Student: The target is RNA polymerase subunit sigma-70 from Pseudomonadota: MSDTDPRAQIISLLPRLRRFAHGLTRDGQQADDLVQSACLKALERWHQYQADTNLASWMFRIVQTTWLDEYRARQRHKTDANSDALPEQTGEDGRQVVERRSELRAVRDALQRLPQDQREVLMLVTVDGLTYQEAAQALGIPAGTVMSRLARARIKLANALSGKGD

The starting binder is: PSEEERRAIYRRYLNPTFRLLPLIARRVMRSKKFSPGEKAELKKVFESALEQNREDLSDEAKQMVKDALP

Folding the sequences together gives this model.
């Protein structure tokens, strides 16, 4: 008999869920709010979780659908100018950017330039450690599509980091 | 910053488990969608998860700070 409540697996996923949410929102506070909302929905809907399915895929889907619902709500109001305020630009223009390193910034910039479908696959598989089939289930696409998108994302990152044509 | 201050930063800003879990727990406890029995069960889940992940996540948080700080 396991002493571990299966709902505890949601908690252990928090770092991965937060990283995925930030890829969607591009904003740390919005990512935090998104993860909180998704976790609440998952706990409210726990009776709907089928134990024979992958929990991480289920949670990533809830995060994605929650984000989409919030995006649709913002489109209806069109008063989202206040959400464009980015509070952290002053802290990142830091004086030590050169020594710190262009590698980390270059990876971040390259990730942001990826098409969204390639970035989602890269985040799930390479960053969050999902298998190709788990990522395919989470995204609702064939596993072969996961593999091809991941390969293209890796090629684009390698080109961006090695200075393609430079 | 002292070592204790850096650990507090890890727990609050770099480790989502320590930062987000208390917020999620607070929202669960305030919600009318959970019965008192469900709230009691989830409270135990949240407390156990914080204790179990603290040691494992502290090693990971140390590595993240080494990568982010000189």
């Amino acid at each position: 008999m396991s002493d571990t409540d299966p709902r505890a697996q949601i908690i252990s996923l928090l770092p991965r869920l937060r990283r995925f949410a930030h890829g969607l929102t591009r904003d740390g506070q919005q990512a935090d709010d998104l993860v909180q909302s998704a976790c609440l929905k998952a706990l409210e809907r726990w009776h709907q979780y089928q134990a024979d399915t992958n929990l991480a895929s289920w949670m990533f889907r809830i995060v994605q659908t929650t984000w989409l619902d919030e995006y649709r709500a913002r489109q209806r109001h069109k008063t989202d100018a206040n959400s464009d305020a980015l509070p952290e630009q002053t802290g990142e223009d830091g004086r030590q950017v050169v020594e710190r390193r262009s590698e980390l910034r270059a990876v971040r910039d390259a990730l942001q330039r990826l098409p969204q479908d390639q970035r989602e696959v890269l985040m799930l598989v390479t960053v969050d450690g999902l298998t190709y089939q788990e990522a395919a289930q989470a995204l609702g696409i064939p596993a072969g599509t996961v593999m091809s998108r991941l390969a293209r994302a890796r090629i684009k990152l390698a080109n961006a980091l090695s200075g393609k044509g430079d | 910053p002292s070592e204790e201050e850096r650990r507090a930063i890890y727990r609050r800003y770099l480790n989502p488990t320590f930062r987000l879990l208390p917020l999620i727990a607070r929202r669960v406890m305030r919600s009318k969608k959970f019965s008192p029995g469900e709230k009691a069960e989830l409270k135990k889940v949240f407390e156990s998860a914080l204790e179990q992940n603290r040691e494992d996540l502290s090693d990971e948080a140390k590595q993240m700070v080494k990568d982010a700080l000189p």

Tutor: Every structure and binding outcome here is a prediction, with no measurement behind it.

Student: Does L20Y+L21M+K33R+E41D make this a better binder?

Tutor: No, it is predicted to be far worse. Tyr20 adds hydrogen bonds to the target's Arg18 and Asp32, but the pose shifts and Met21 only grazes the target's Ile11. Arg33 keeps the salt bridge to the target's Glu44, while the shorter Asp41 loses the one to its Arg7.

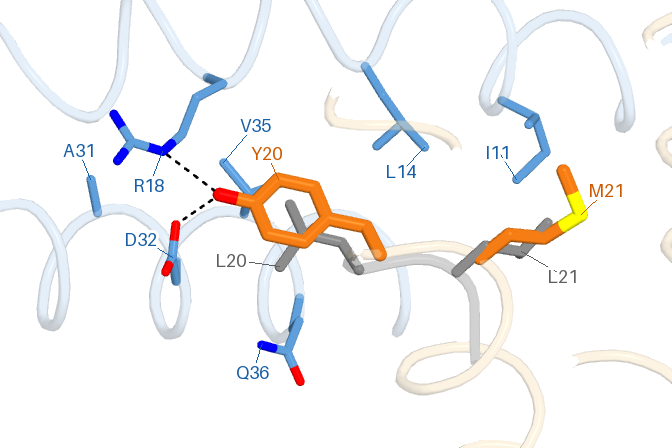
L20Y and L21M near the target's Ile11, Arg18 and Asp32, with old side chains gray, new ones orange and target residues blue. These views use one predicted model apiece and draw its polar contacts as dashes; the discussion ignores those that don't recur across predictions.

Student: Does L20F+L21A+E38K+Q52K hold the target more firmly than the starting design?

Tutor: No, far less firmly by prediction, with no reliable pose. Leu20 and Leu21 both pack against the target, whereas Glu38 and Gln52 make no steady contact, so I suspect the leucine replacements.

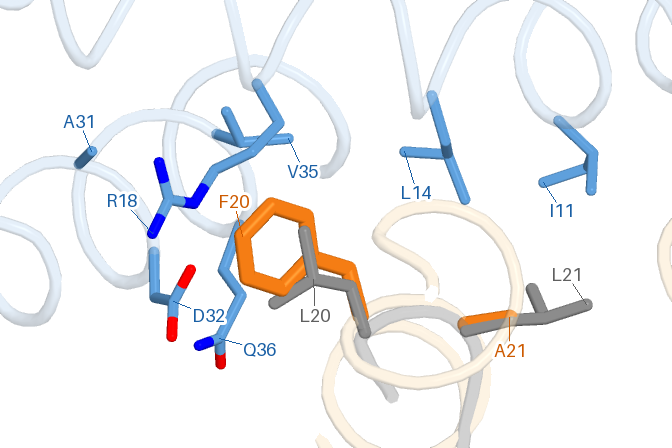
L20F and L21A laid onto the earlier pose, near the target's Ile11, Arg18 and Val35.

Student: Would L21W+I24S+R27K+L42I bind more weakly or more strongly?

Tutor: Much more weakly, the prediction says, and its placement is uncertain. All the replaced residues touch the target. Ile24 lies against the target's Leu14, Gln36 and Cys39, a largely nonpolar patch that small, polar serine probably covers poorly.

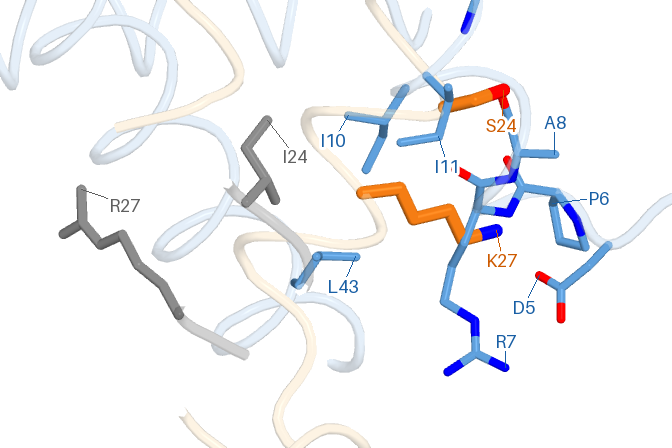
I24S and R27K laid onto the earlier pose, with the target's Arg7, Ile11 and Leu43.

Student: Is F46Y+A68E a better binder than the starting design?

Tutor: No, a poorer one is predicted. Phe46, on the binder's second helix, packs against the target's Ile11 and Leu43; Tyr46 loses both as the pose shifts. A hydroxyl may be unwelcome on that greasy surface, though the noncontacting Glu68 could also contribute.

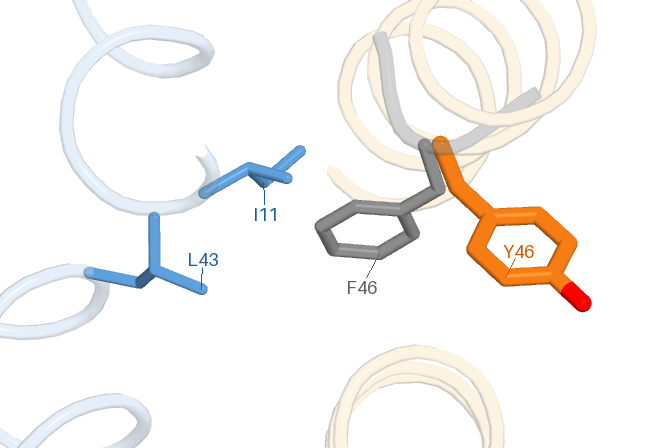
F46Y beside the target's Ile11 and Leu43.

Student: Does P16K+P70G favour binding or disfavour it?

Tutor: It favours predicted binding, so both changes carry forward. Pro16 rests on the target's Pro15 and Arg18, whereas Lys16 only brushes Arg18; position 70 makes no steady contact. In the shifted pose, the binder's Thr17 hydrogen-bonds to the target's Arg18, and the binder's Arg19 loses both its like-charge approach to that residue and its salt bridge to the target's Asp32. Removing a proline may let the first helix settle differently.

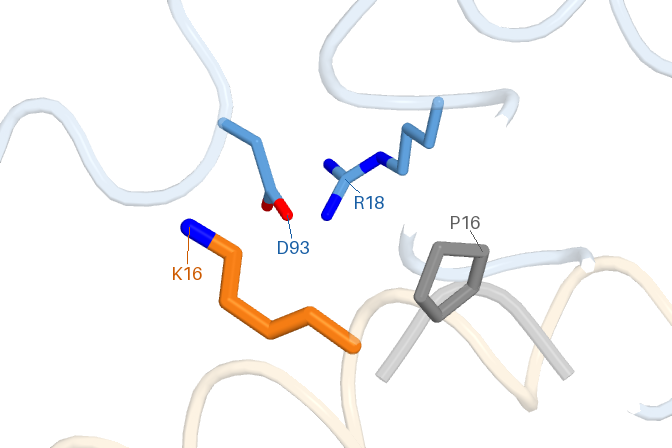
P16K near the target's Arg18 and Asp93, with the old binder laid onto the new pose.

Student: Does adding K16R+L20F+R27H+E51S improve the binder?

Tutor: No, it is predicted to be far worse, with no dependable pose. Phenylalanine again replaces Leu20, and histidine may be too short to reproduce Arg27's hydrogen bond to the target's Gln36 and packing on its Leu40.

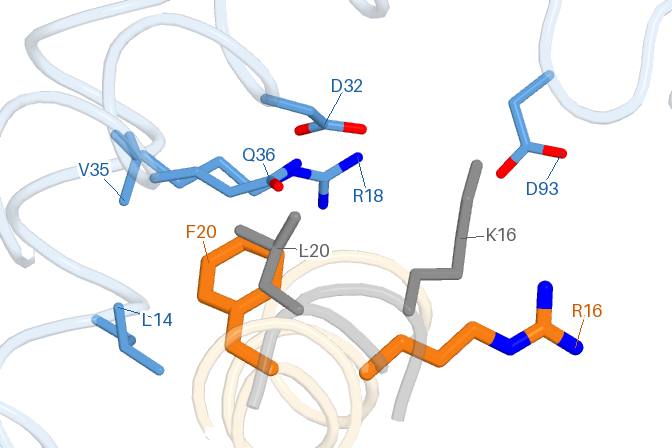
L20F and K16R laid onto the earlier pose, near the target's Arg18, Asp32 and Gln36.

Student: I'm curious whether Y13R+L20Y+L21A+Q52K grips more firmly than the best design so far.

Tutor: No, the modelled grip is far weaker, and the pose moves. Arg13 trades tyrosine's hydrogen bonds to the target backbone for a like charge near the target's Arg19. Tyr20 hydrogen-bonds to the target's Asp32 but leaves its Val35, Ala21 leaves its Ile11, and Lys52 loses a hydrogen bond to its Thr4.

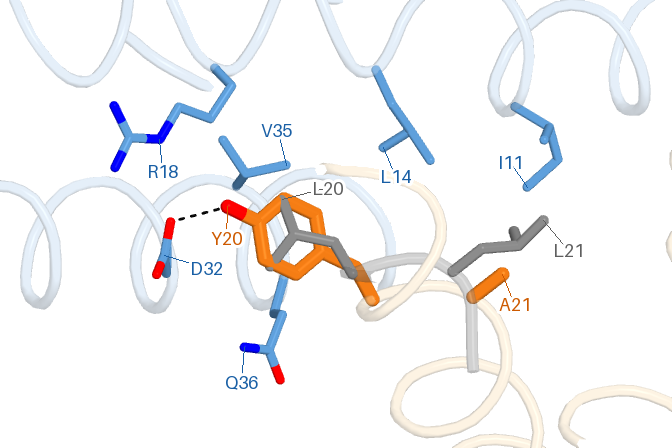
L20Y and L21A near the target's Ile11, Asp32 and Val35.

Student: Would K16Q+L20M+L23K+L50V bind more weakly or more strongly?

Tutor: More strongly, by prediction, making it the best design so far. Met20 keeps leucine's contacts with the target's Asp32, Val35 and Gln36 and also reaches its Arg18. A flexible, unbranched chain may fit here better than a ring. Lys23 still packs on the target's Gln36, Gln16 remains marginal and Val50 makes no steady contact, but no change is tested alone.

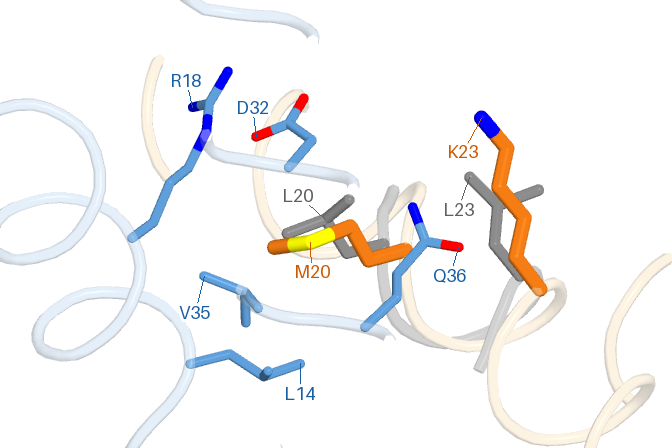
L20M and L23K near the target's Arg18, Asp32, Val35 and Gln36.

Student: Is the L21V+R27E+F34Q+V45L version a better binder?

Tutor: No, it is predicted to be much poorer and finds no convincing pose. Glu27 reverses a charge beside the target's Leu40, Gln34 removes a ring from its Leu43 and Glu44, and Leu45 adds bulk at its Asp5, Arg7 and Ala8. Any of these could be responsible, as could Val21.

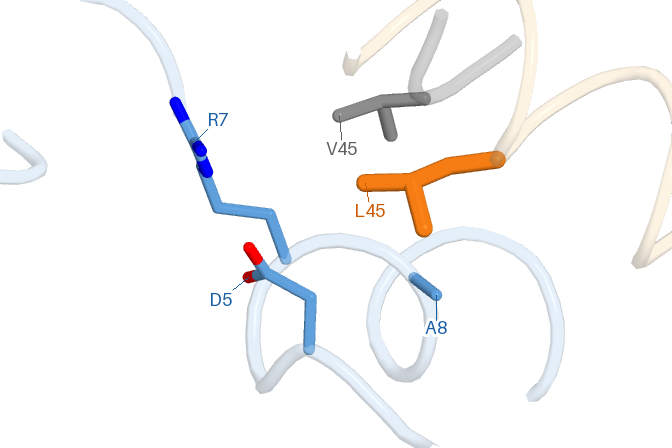
V45L beside the target's Asp5, Arg7 and Ala8.

Student: Does F18L+F34Y+V45I+F46V favour binding or disfavour it?

Tutor: It strongly disfavours predicted binding, leaving the pose unresolved. The binder's Phe18 covers the target's Ile11, Leu14 and Pro15, and Phe46 lightly touches its Ile11 and Leu43. Shrinking both may strip away nonpolar cover, while positions 34 and 45 grow.

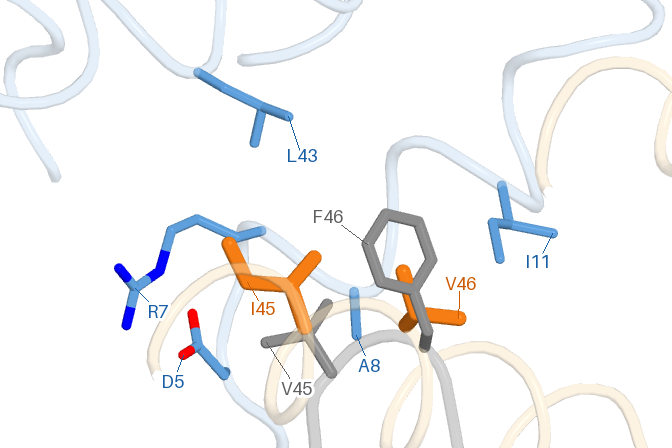
V45I and F46V near the target's Ala8, Ile11 and Leu43.

Student: Does L21A+P22A+F34L+V65F make a better binder?

Tutor: Yes, in the prediction, and it becomes the best design so far. Ala21 still packs on the target's Ile11, so the earlier candidates carrying it do not rule it out. Leu34, in the binder's loop, keeps the target's Glu44 but gives up its Leu43. Meanwhile Met20 reaches the target's Leu14, and Arg27 hydrogen-bonds to its Gln36. Neither Ala22 nor Phe65 makes steady contact, though losing the proline may steady the first helix.

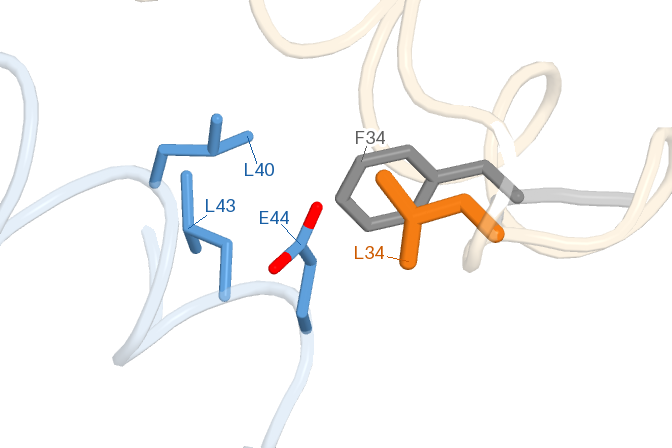
F34L near the target's Leu40, Leu43 and Glu44.

Student: Does F18M+S31K hold the target more firmly than that design?

Tutor: No, less firmly, as modelled. Lys31 turns serine's hydrogen bond to the target's Glu44 into a salt bridge. However, Met18 hardly reaches the target's Ile11, and Arg27 loses its hydrogen bonds to the target's Gln36 and Ser37. The new charge pair apparently cannot compensate.

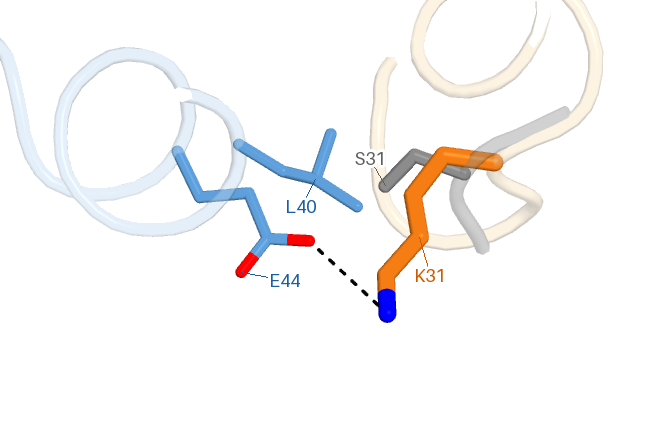
S31K near the target's Leu40 and Glu44.

Student: Would Y13E+I24M bind more weakly or more strongly?

Tutor: More weakly, the prediction suggests. Position 13 has no steady contact before or after. Met24 keeps the target's Cys39 but swaps its Leu14 for Ile10 and Leu43, and Arg27 again loses its hydrogen bonds. Compact, branched isoleucine may seat this helix better.

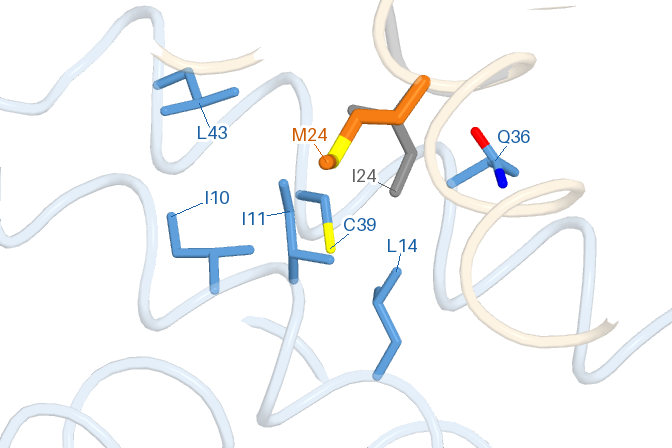
I24M among the target's Ile10, Leu14, Cys39 and Leu43.

Student: Is T17I+I24F+E41W+L42Q better than the best design so far?

Tutor: No, it is computed to bind worse. Phe24 also leaves the target's Leu14, and Ile17 trades the target's Ile11 for its Arg18. Trp41 adds packing but forfeits the salt bridge to the target's Arg7, which Gln42 also leaves. The binder's Phe18 and Ala21 lose the target's Ile11 too.

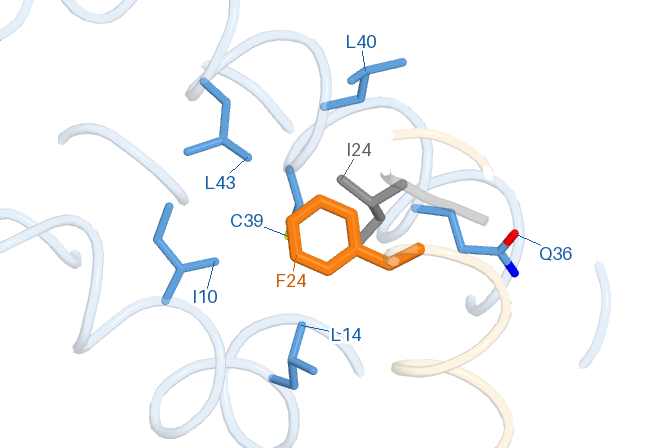
I24F among the target's Ile10, Leu14, Cys39 and Leu43.

Student: Does Y13E+K23R+R30K+L42N favour binding or disfavour it?

Tutor: It disfavours it in the prediction. Arg23 keeps the packing on the target's Gln36, and positions 13 and 30 make no steady contact. The likeliest cost is Asn42, which only skims the target's Arg7 and Leu43, where nonpolar leucine packs against both.

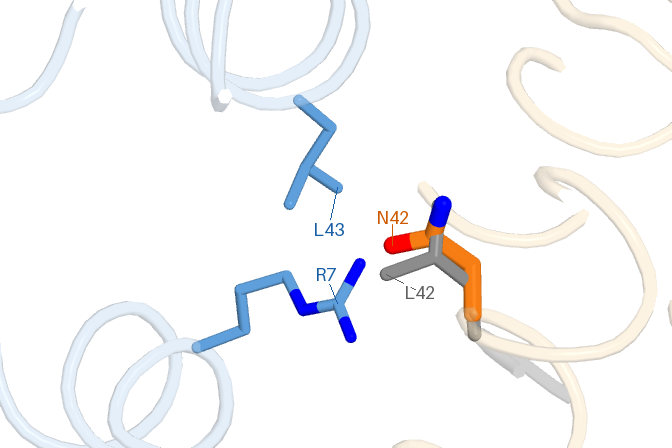
L42N beside the target's Arg7 and Leu43.

Student: Does A21F+V45Y improve binding?

Tutor: No, predicted binding is far worse. Phe21 adds the target's Leu14, and Tyr45 hydrogen-bonds to its Asp5 and reaches its Met1 and Arg7. Yet Tyr45 leaves the target's Ala8, and Phe46 loses its Ile11. The rings may be crowding the interface, though the contacts hardly explain so large a drop.

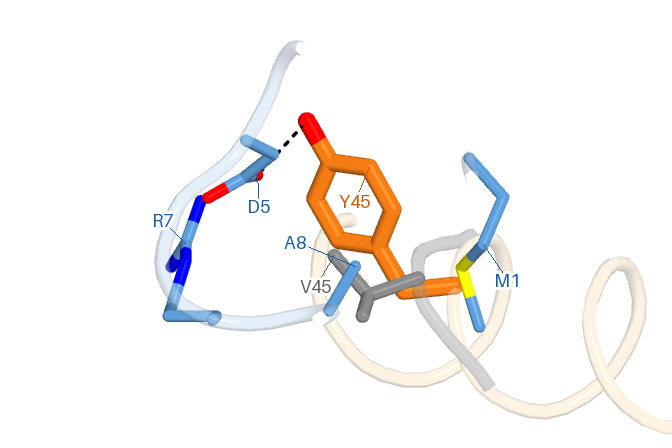
V45Y near the target's Met1, Asp5, Arg7 and Ala8.

Student: Which design is best overall?

Tutor: The one combining P16Q+L20M+L21A+P22A+L23K+F34L+L50V+V65F+P70G, which has a confidently modelled interface and is predicted to bind far better than the start: PSEEERRAIYRRYLNQTFRMAAKIARRVMRSKKLSPGEKAELKKVFESAVEQNREDLSDEAKQMFKDALG

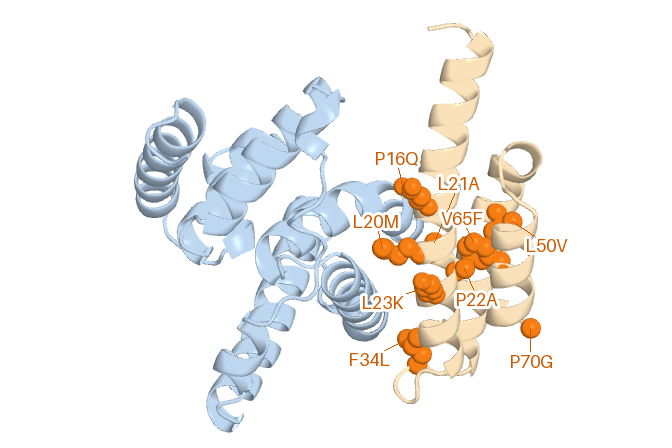
The whole final complex, with the target pale blue, the binder pale orange and side chains that differ from the start as orange spheres.

Student: What does this target want from a binder?

Tutor: The predictions favour close nonpolar packing on the target's Ile11, Leu14, Val35, Cys39 and Leu43. On the binder's first helix, that means Thr17, aromatic Phe18, flexible Met20, small Ala21 and branched Ile24, without prolines at 16 and 22. On the second, it means Leu42, compact Val45 and Phe46.

Around that core, they favour the binder's Arg27 hydrogen-bonding to the target's Gln36 and Ser37, Ser31 hydrogen-bonding to its Glu44, and Glu41 pairing with its Arg7.

They disfavour candidates with rings at binder positions 20 or 21, anything larger than valine at 45, polar residues at 42, or replacements for Phe18, Ile24, Arg27 or Phe46. Since the changes all come in groups, these preferences are inferences, and an extra hydrogen bond or salt bridge does not ensure better predicted binding.